# Editing a helical minibinder against SAR-endolysin

The surface we are covering on SAR-endolysin, a phage enzyme that degrades the bacterial cell wall, is built mostly from helices. It offers leucines and aromatic rings, with charged side chains and exposed backbone nearby. Our binder has 63 residues and lays two helices against it.

Here is the target: MNKPLRGAALAAALAGLVALEGSETTAYRDIAGVPTICSGTTAGVKMGDKATPEQCYQMTIKDFQRFERIVLDAIKVPLNVNEQTALTFFCYNVGPVCTTSTAFKRFNQGRATEGCQALAMWNKVTINGQKVVSKGLVNRRNAEIKQCLEPSSQYSSLLW

And here is the starting binder: DLIMMIFVLKLIYFKLQFQIEYLELTDGDDEDTKKRIKKNKKKIKRVKKAIKKLVEILKEENQ

Backbone model:
């Protein structure tokens, strides 16, 4: 029987999300002072805004689809699912400026491996006007690079 | 849909890691801060388990 266990798997995933209620349901300012909510949503967000966990999930899906389109519009060569997902996750984190990156330039030159590796360049945050390396960003870039480099027939890197 | 759910869980995972990094850099010796870090590490373990389960299901659908 190869039917997906969507009901059970979905229930387990939602239970995990509910138990983790770590999403910011009230708007806050990120390090750059930008009004932000949920898992990093900034579009249309004002201080004082509130969202339920379900609204946060839907906002995150909407943002994912927006950045997916940005990637697909900016990359002029074929991408496999791992490359596309990794670039979308990257753009979700750094914003539309991701299209100006060395990673995007390398992909458009047909140099996908170098494109994936170039994601590592984006590892800094600005604190008090000074750019510093963030360990969390280094870890995230490494996970994105690993997924980006995974052969198209494998999904094991989604776990990392 | 499974890929989307894994994406969301990965966002939560990295948000939790960033919160731990921030807490350690700003006030890591404070006892309340240590409790918050421990709580976030427990959340990370649960998120990783959820991601692993979804990936296993995705692999079964593709086999």
């Amino acid at each position: 029987m190869n039917k997906p266990l969507r009901g059970a798997a979905l229930a387990a995933a939602l239970a995990g999300l509910v138990a983790l209620e770590g999403s910011e349901t009230t708007a806050y300012r990120d390090i750059a002072g930008v009004p932000t909510i949920c898992s990093g949503t900034t579009a249309g967000v004002k201080m004082g805004d509130k969202a339920t966990p379900e609204q946060c999930y839907q906002m995150t899906i909407k943002d994912f689809q927006r950045f997916e389109r940005i990637v697909l519009d900016a990359i002029k060569v074929p991408l496999n699912v791992n490359e596309q997902t990794a670039l979308t996750f990257f753009c979700y984190n750094v914003g539309p400026v991701c299209t100006t990156s060395t990673a995007f330039k390398r992909f458009n030159q047909g140099r996908a491996t170098e494109g994936c590796q170039a994601l590592a360049m984006w590892n800094k945050v600005t604190i008090n006007g000074q750019k510093v390396v963030s360990k969390g960003l280094v870890n995230r870039r490494n996970a994105e690079i690993k997924q980006c480099l995974e052969p198209s027939s494998q999904y094991s890197s989604l776990l990392w | 849909d499974l890929i989307m759910m894994i994406f969301v869980l990965k966002l939560i995972y990295f948000k939790l890691q960033f919160q731990i990094e921030y807490l350690e850099l700003t006030d890591g010796d404070d006892e309340d801060t240590k409790k918050r870090i421990k709580k976030n590490k427990k959340k990370i373990k649960r998120v990783k388990k959820a991601i692993k389960k979804l990936v296993e299901i995705l692999k079964e659908e593709n086999q």

Every structure and effect here is computed, and none rests on a binding measurement. We compare each candidate with the baseline, the best design so far.

## K10R and L11G

We begin on binder helix 1. K10 rests against target F89, L158 and W160 and hydrogen-bonds to Q147, while binder L11 touches target F89 and Y92. The candidate is predicted to bind more weakly, and it has no reliable pose. Glycine may cost both packing and helix stability.

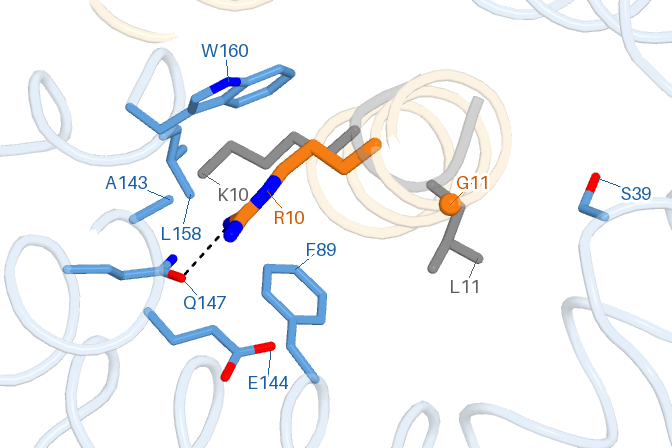
K10R and L11G near target F89, Q147 and W160, with old side chains gray, new ones orange and target residues blue. Here and below, any dashes link polar atoms that lie close in one sampled model; the description keeps to bonds found in a majority of the models.

## M4Y, F14E, K53H and E61Q

On helix 1, M4 touches target I61 and F64, and binder F14 sits against target F89, R140, A143 and W160. On helix 2, K53 has no lasting contact and E61 grazes target L5. Predicted binding is about unchanged, so the baseline stays. The pose, however, differs: Y4 meets target E54 and Y57, and E14 only brushes target V18 and A19. We learn little about glutamate in the original site.

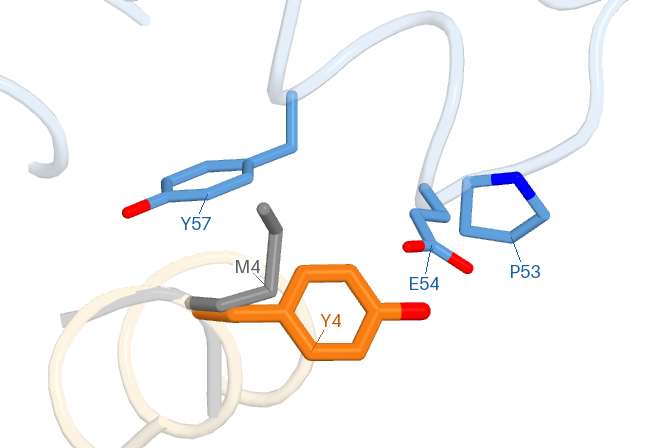
M4Y near target P53, E54 and Y57, with the old binder laid onto the new pose.

## F7P and K10R

Binder F7, on helix 1, lies among target F64, F89 and Y92, and K10 shares that F89 ring. These edits are predicted to diminish binding. No dependable pose emerges; plausibly, proline this far into the helix disturbs the backbone while giving up packing.

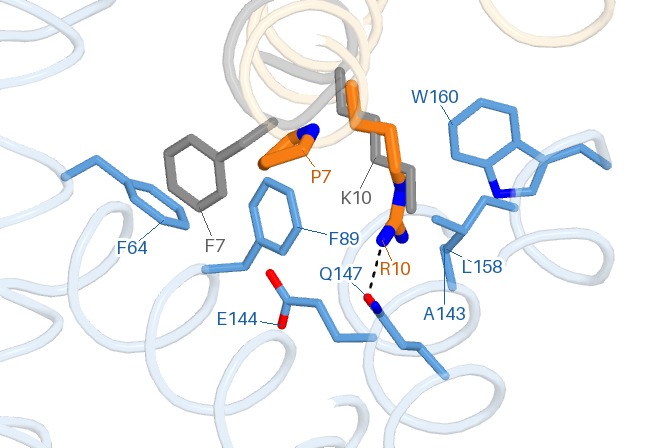
K10R and F7P near target F64, F89 and Q147.

## I6Q, F7A and E21H

Along helix 1, I6 touches target L158, F7 covers the aromatic patch, and E21 hydrogen-bonds to target S134 and the backbone of K135 and G136. Predicted binding is far weaker, with no clear placement. Lost nonpolar surface and lost carboxylate hydrogen bonds could both contribute.

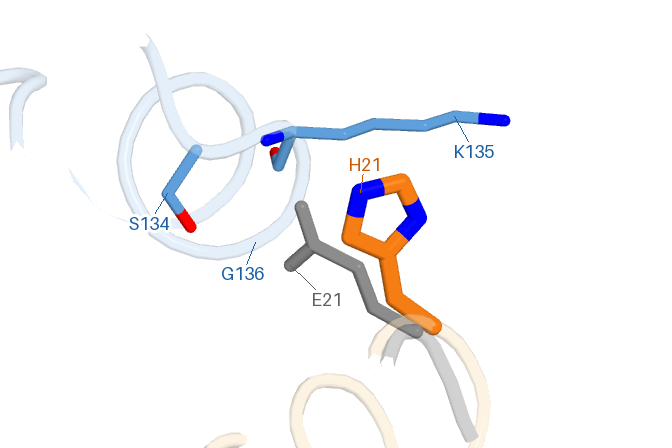
E21H near target S134, K135 and G136, with the variant laid onto the baseline's pose.

## L11N and A50L

Binder L11 leans on target F89 and Y92, while A50, on helix 2, has no steady partner. This pair is predicted to boost binding and becomes the baseline. N11 keeps the aromatic neighbours and adds a hydrogen bond to target R140, and L50 reaches target G16. Binder K15 also moves its salt bridge from target E24 to target E21. An amide may suit a spot between rings and an arginine, and leucine may fill the room beside a glycine, but we cannot divide the credit.

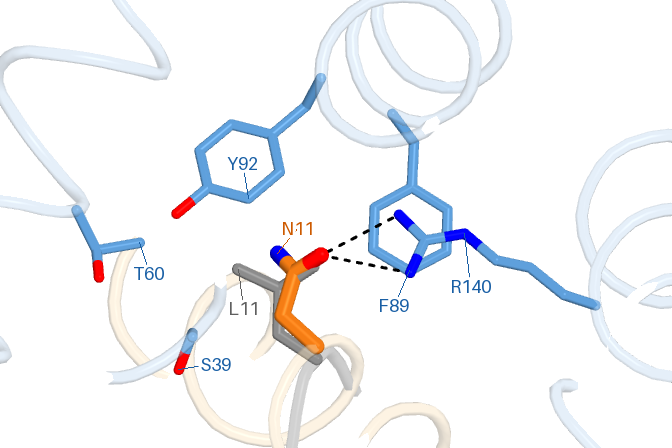
L11N near target F89, Y92 and R140.

## D1W, L9F and I12A

At the binder's tip, D1 forms a salt bridge with target R6; on helix 1, L9 and I12 both touch target L17. The result is predicted to bind more weakly. W1 now meets target L10 and F9 spreads over target A13, G16, L17 and L20, but A12 hardly reaches the target. The added rings apparently do not repay the lost salt bridge and isoleucine packing.

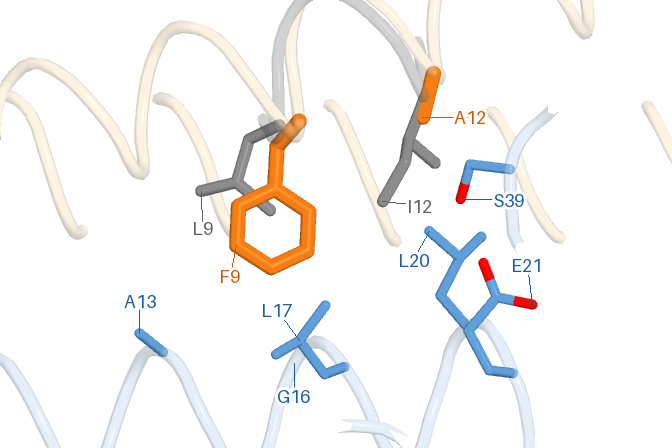
L9F and I12A near target A13, L17 and L20.

## F14Y, L25F and L54M

Binder F14 nestles against target F89, N139, R140 and A143. Farther along, L25 skims target I127, and L54 on helix 2 covers target A9 and A13. The edits are predicted to diminish binding. F25 settles against I127, but Y14 retains only R140, and M54 only A9. Tyrosine's hydroxyl may fit poorly here, though it is not tested alone.

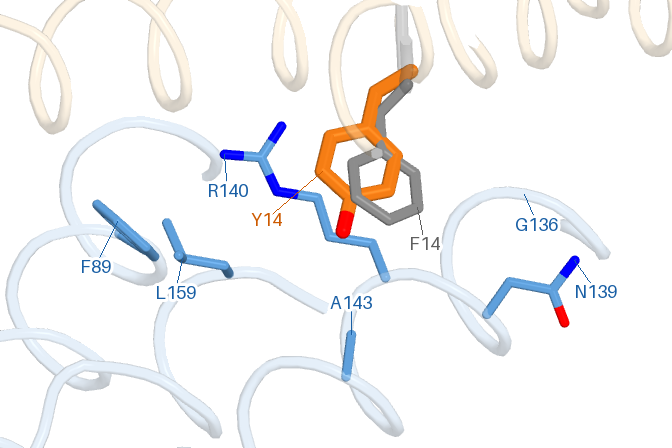
F14Y near target F89, N139, R140 and A143.

## F14H, E21L, K43E and V47W

Binder F14 occupies that same site, and binder E21 holds target S134 through G136. On helix 2, K43 and V47 touch target L20, with K43 also hydrogen-bonding to its backbone. Predicted binding falls sharply, and the pose is unresolved. Leucine cannot replace glutamate's hydrogen bonds, which is one possible cause among several.

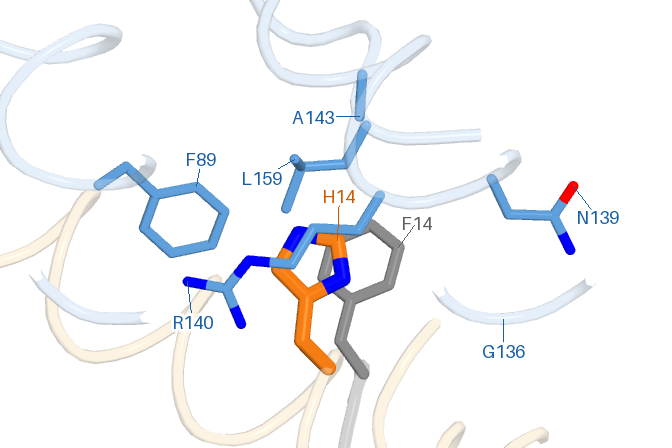
F14H near target F89, R140 and A143, with the variant laid onto the baseline's pose.

## K10R and L23M

In this baseline K10 touches target F89, and L23, later in helix 1, makes no regular contact. Predicted binding holds about level, and we keep neither edit. R10 adds target L158 and a hydrogen bond to Q147, while binder M23 stays unengaged. Extra contacts need not mean a better design.

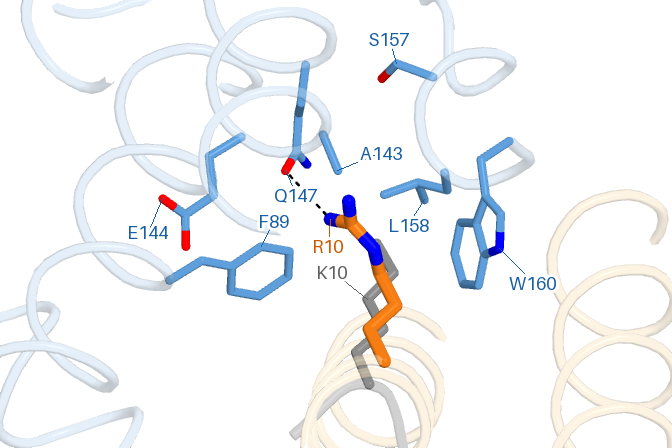
K10R near target F89, Q147 and L158.

## L2M and K59L

Binder L2, at the start of helix 1, touches target R6 and L10; K59, late in helix 2, brushes target Y155. The pair makes little difference to predicted binding, so the baseline stands. M2 adds target A9, L59 merely grazes target L159, and binder K43 loses its hydrogen bond. Small gains and losses may cancel.

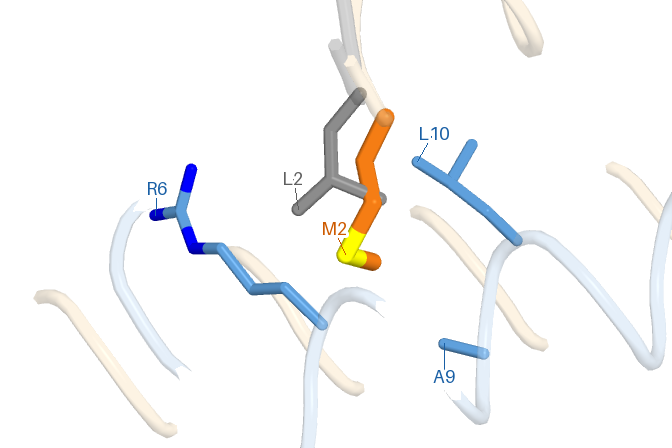
L2M near target R6, A9 and L10.

## Y13W, I51S and L54Y

Binder Y13 and I51 meet target W160 from different helices, while L54 lies on target A9 and A13. This candidate is predicted to bind far more weakly. W13 keeps W160, but S51 lets go, and Y54 only skims target A13 and L14. Serine is probably too small and polar, and tyrosine may be too bulky against the alanines.

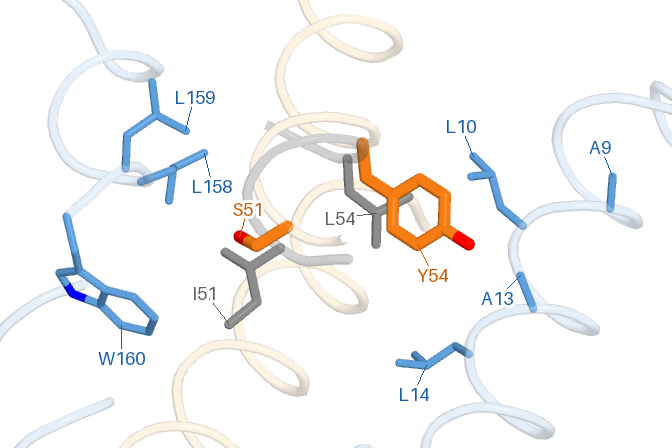
L54Y and I51S near target A9, A13 and W160.

## K10R, F18V and L25I

On helix 1, K10 touches target F89, while F18 and L25 only graze target S134 and I127, respectively. Together the edits are predicted to boost binding, and we carry them forward. V18 fits against target G136 and L137, I25 and binder Y22 engage I127, and R10 again reaches target Q147 and L158. Since K10R changed little alongside L23M, the compact branched residues are the likelier contributors.

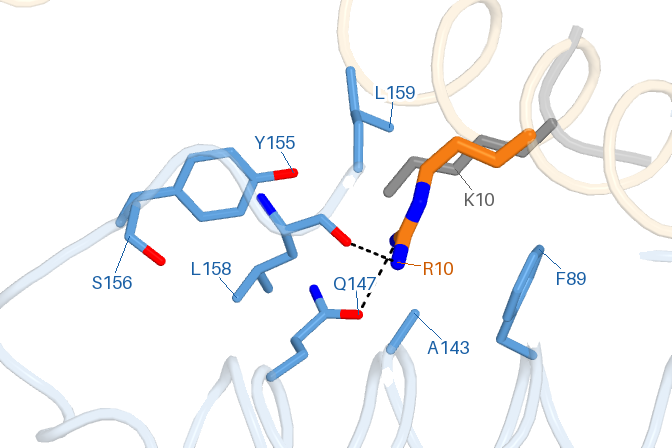
K10R near target F89, Q147 and L158.

## M4R and E21V

Binder M4 rests on target I61 and F64, and binder E21 hydrogen-bonds to target S134 through G136. We see a large predicted loss of binding, with no trustworthy pose. Arginine brings charge to a nonpolar patch, and valine's side chain accepts no hydrogen bonds; either could be responsible.

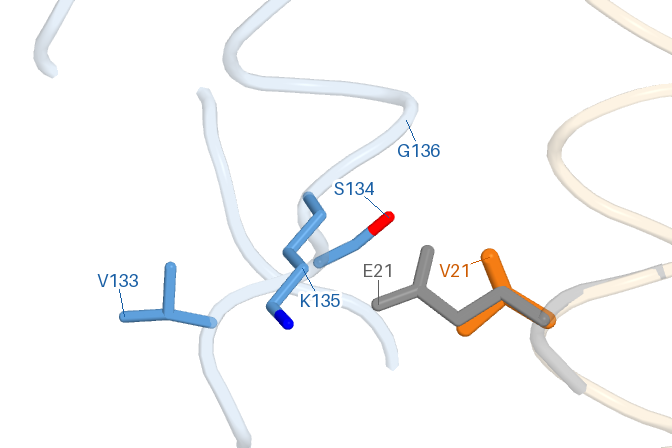
E21V near target S134, K135 and G136, with the variant laid onto the baseline's pose.

## M5P and F7M

Binder M5 touches target L10 and Y57, and F7 touches target F64, T85, F89 and Y92. The candidate is predicted to bind more tightly and takes over as baseline. P5 just brushes Y57, M7 keeps T85 and F89, and binder V8 gains target F64. These contacts do not readily explain the gain. Helices tolerate proline better near their start, and flexible methionine may let this one settle.

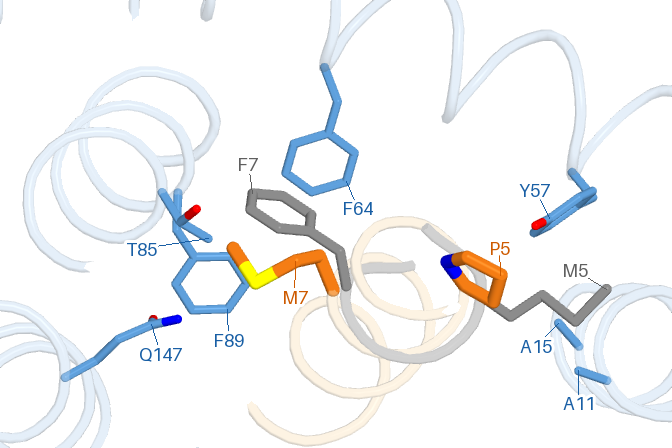
F7M and M5P near target Y57, F64, T85 and F89.

## M4Y and I51L

Binder M4 still lies on target I61 and F64, and I51 on target W160. Binding is predicted to stay much the same, so neither edit is kept. Y4 touches target I61 and Q65, and L51 retains W160. Both positions seem to accept another sizeable, mostly nonpolar side chain.

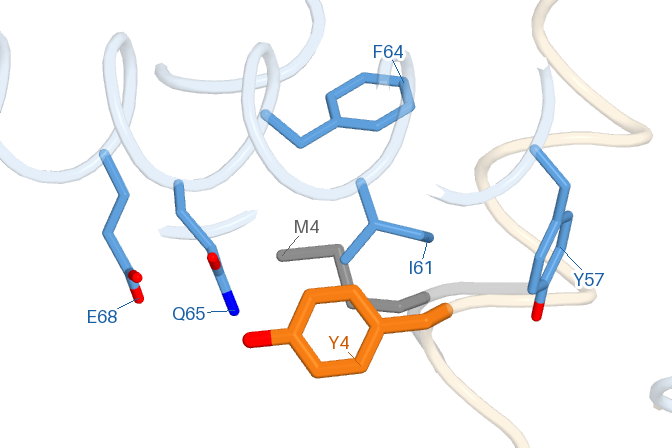
M4Y near target I61, F64 and Q65.

## I3E, P5A and N11L

Early in helix 1, I3 grazes target T85 and Y155, and P5 grazes target Y57. Binder N11 touches target F89 and Y92 and hydrogen-bonds to R140. These edits are predicted to diminish binding greatly. L11 keeps the rings but loses the bond, E3 finds no steady partner, and binder M4 and V8 leave target F64. The missing bond and looser packing may both matter.

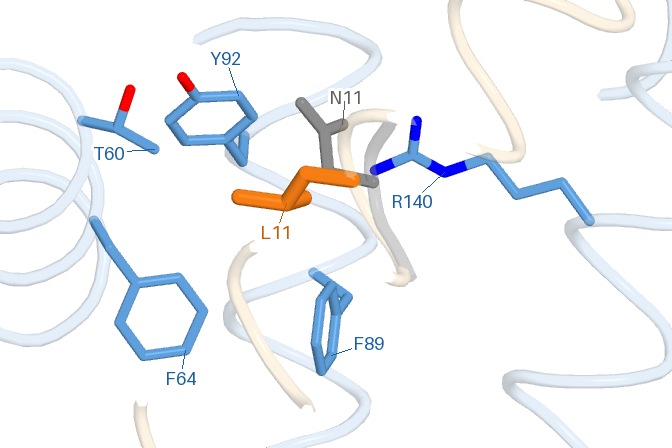
N11L near target F89, Y92 and R140.

## V8A, V47A, K53I and E61L

Binder V8 contacts target Y57, T60, I61 and F64; the other three, on helix 2, have no stable contacts in this baseline. The set is predicted to boost binding, and we adopt it. A8 now touches target L17 and L61 lies along target R6, while A47 and I53 make only glancing contact. Binder I12 gains target L20, I57 gains target L10, and E60 forms a salt bridge with R6. Perhaps the smaller residue at position 8 lets the binder settle toward the target's first helix.

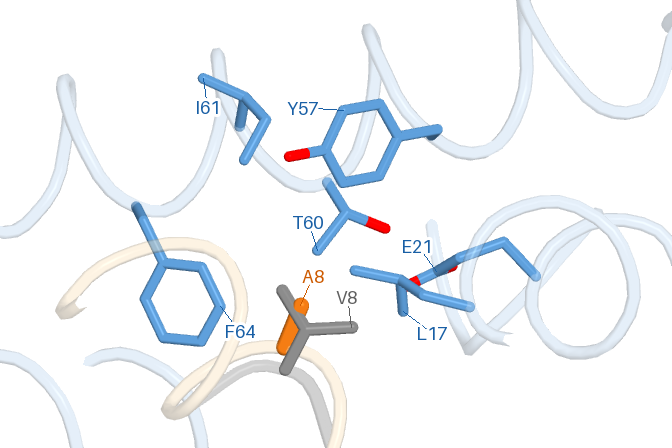
V8A near target L17, Y57, T60 and F64.

## A8V, R10E and N11L

Binder A8 touches target L17, R10 lies against target F89, L158 and W160, and N11 bonds to target R140. Weaker binding is predicted. V8 returns to target Y57 and T60, and E10 hydrogen-bonds to target Y155, S157 and the L158 backbone. L11 again forfeits the R140 bond, and binder M4, I6 and M7 lose contacts, which may outweigh the new bonds.

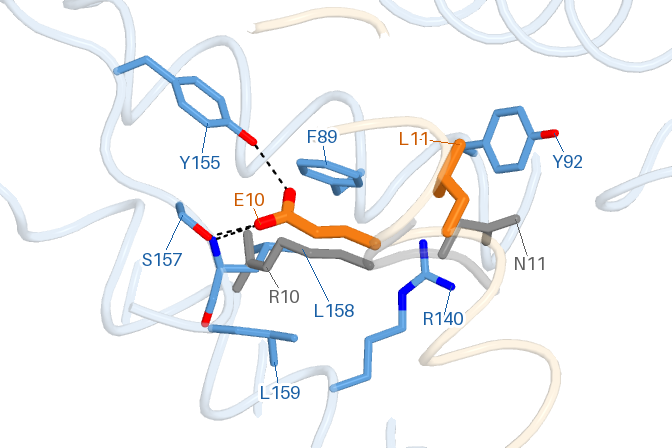
R10E and N11L near target F89, R140, Y155 and S157.

## N11D, Y13I, T26F and A47Y

Binder N11 hydrogen-bonds to target R140, and Y13 both touches and hydrogen-bonds to target W160. Binder T26 and A47 skim target I127 and L20, respectively. The candidate is predicted to bind much more weakly and cannot be placed with confidence. Aspartate might pair with arginine, but burying its charge beside aromatic rings could be costly, as could losing Y13 or adding bulk.

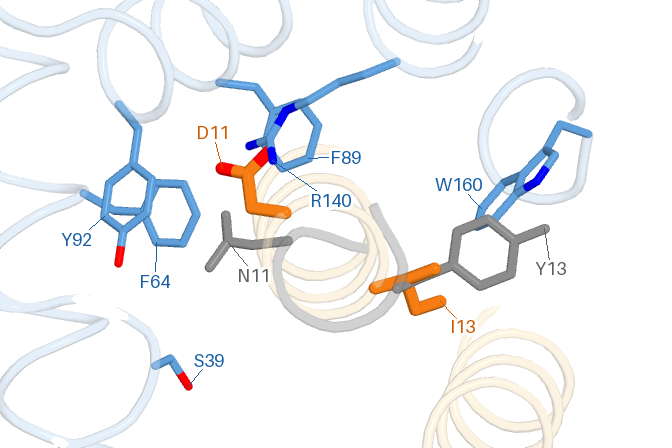
N11D and Y13I near target F89, R140 and W160, with the variant laid onto the baseline's pose.

## What this target wants

Our best design carries M5P, F7M, V8A, K10R, L11N, F18V, L25I, V47A, A50L, K53I and E61L. It is predicted to bind far more tightly than the start, with a confidently modelled interface.

Its sequence is: DLIMPIMALRNIYFKLQVQIEYLEITDGDDEDTKKRIKKNKKKIKRAKKLIKILVEILKELNQ

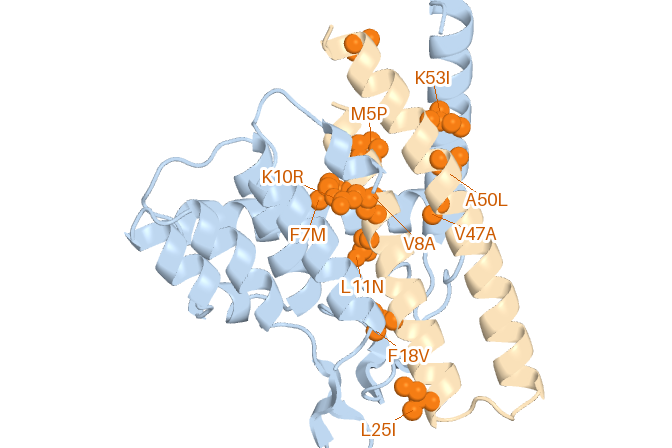
The final complex, with the target pale blue, the binder pale orange and side chains that differ from the start as orange spheres.

Because edits always came in groups, our lessons are inferences. On binder helix 1, the predictions favor nonpolar M4, M7 and F14 around target F64 and F89, with a neutral amide at 11 to reach target R140. They favor a small residue at 8, compact branched ones at 18 and 25, and glutamate at 21 to hydrogen-bond with target S134 through G136. Binder position 10 accepts lysine or arginine.

On helix 2, they favor aliphatic side chains: binder L50, L54, I57 and L61 along the target's first helix, and isoleucine or leucine at 51, joining binder Y13 against target W160.

They disfavor candidates that replace binder E21, put glycine, leucine or aspartate at 11, put proline or alanine at 7, or combine serine at 51 with larger rings at 13 and 54. On this surface, the predictions favor close fit and well-placed hydrogen bonds over added bulk.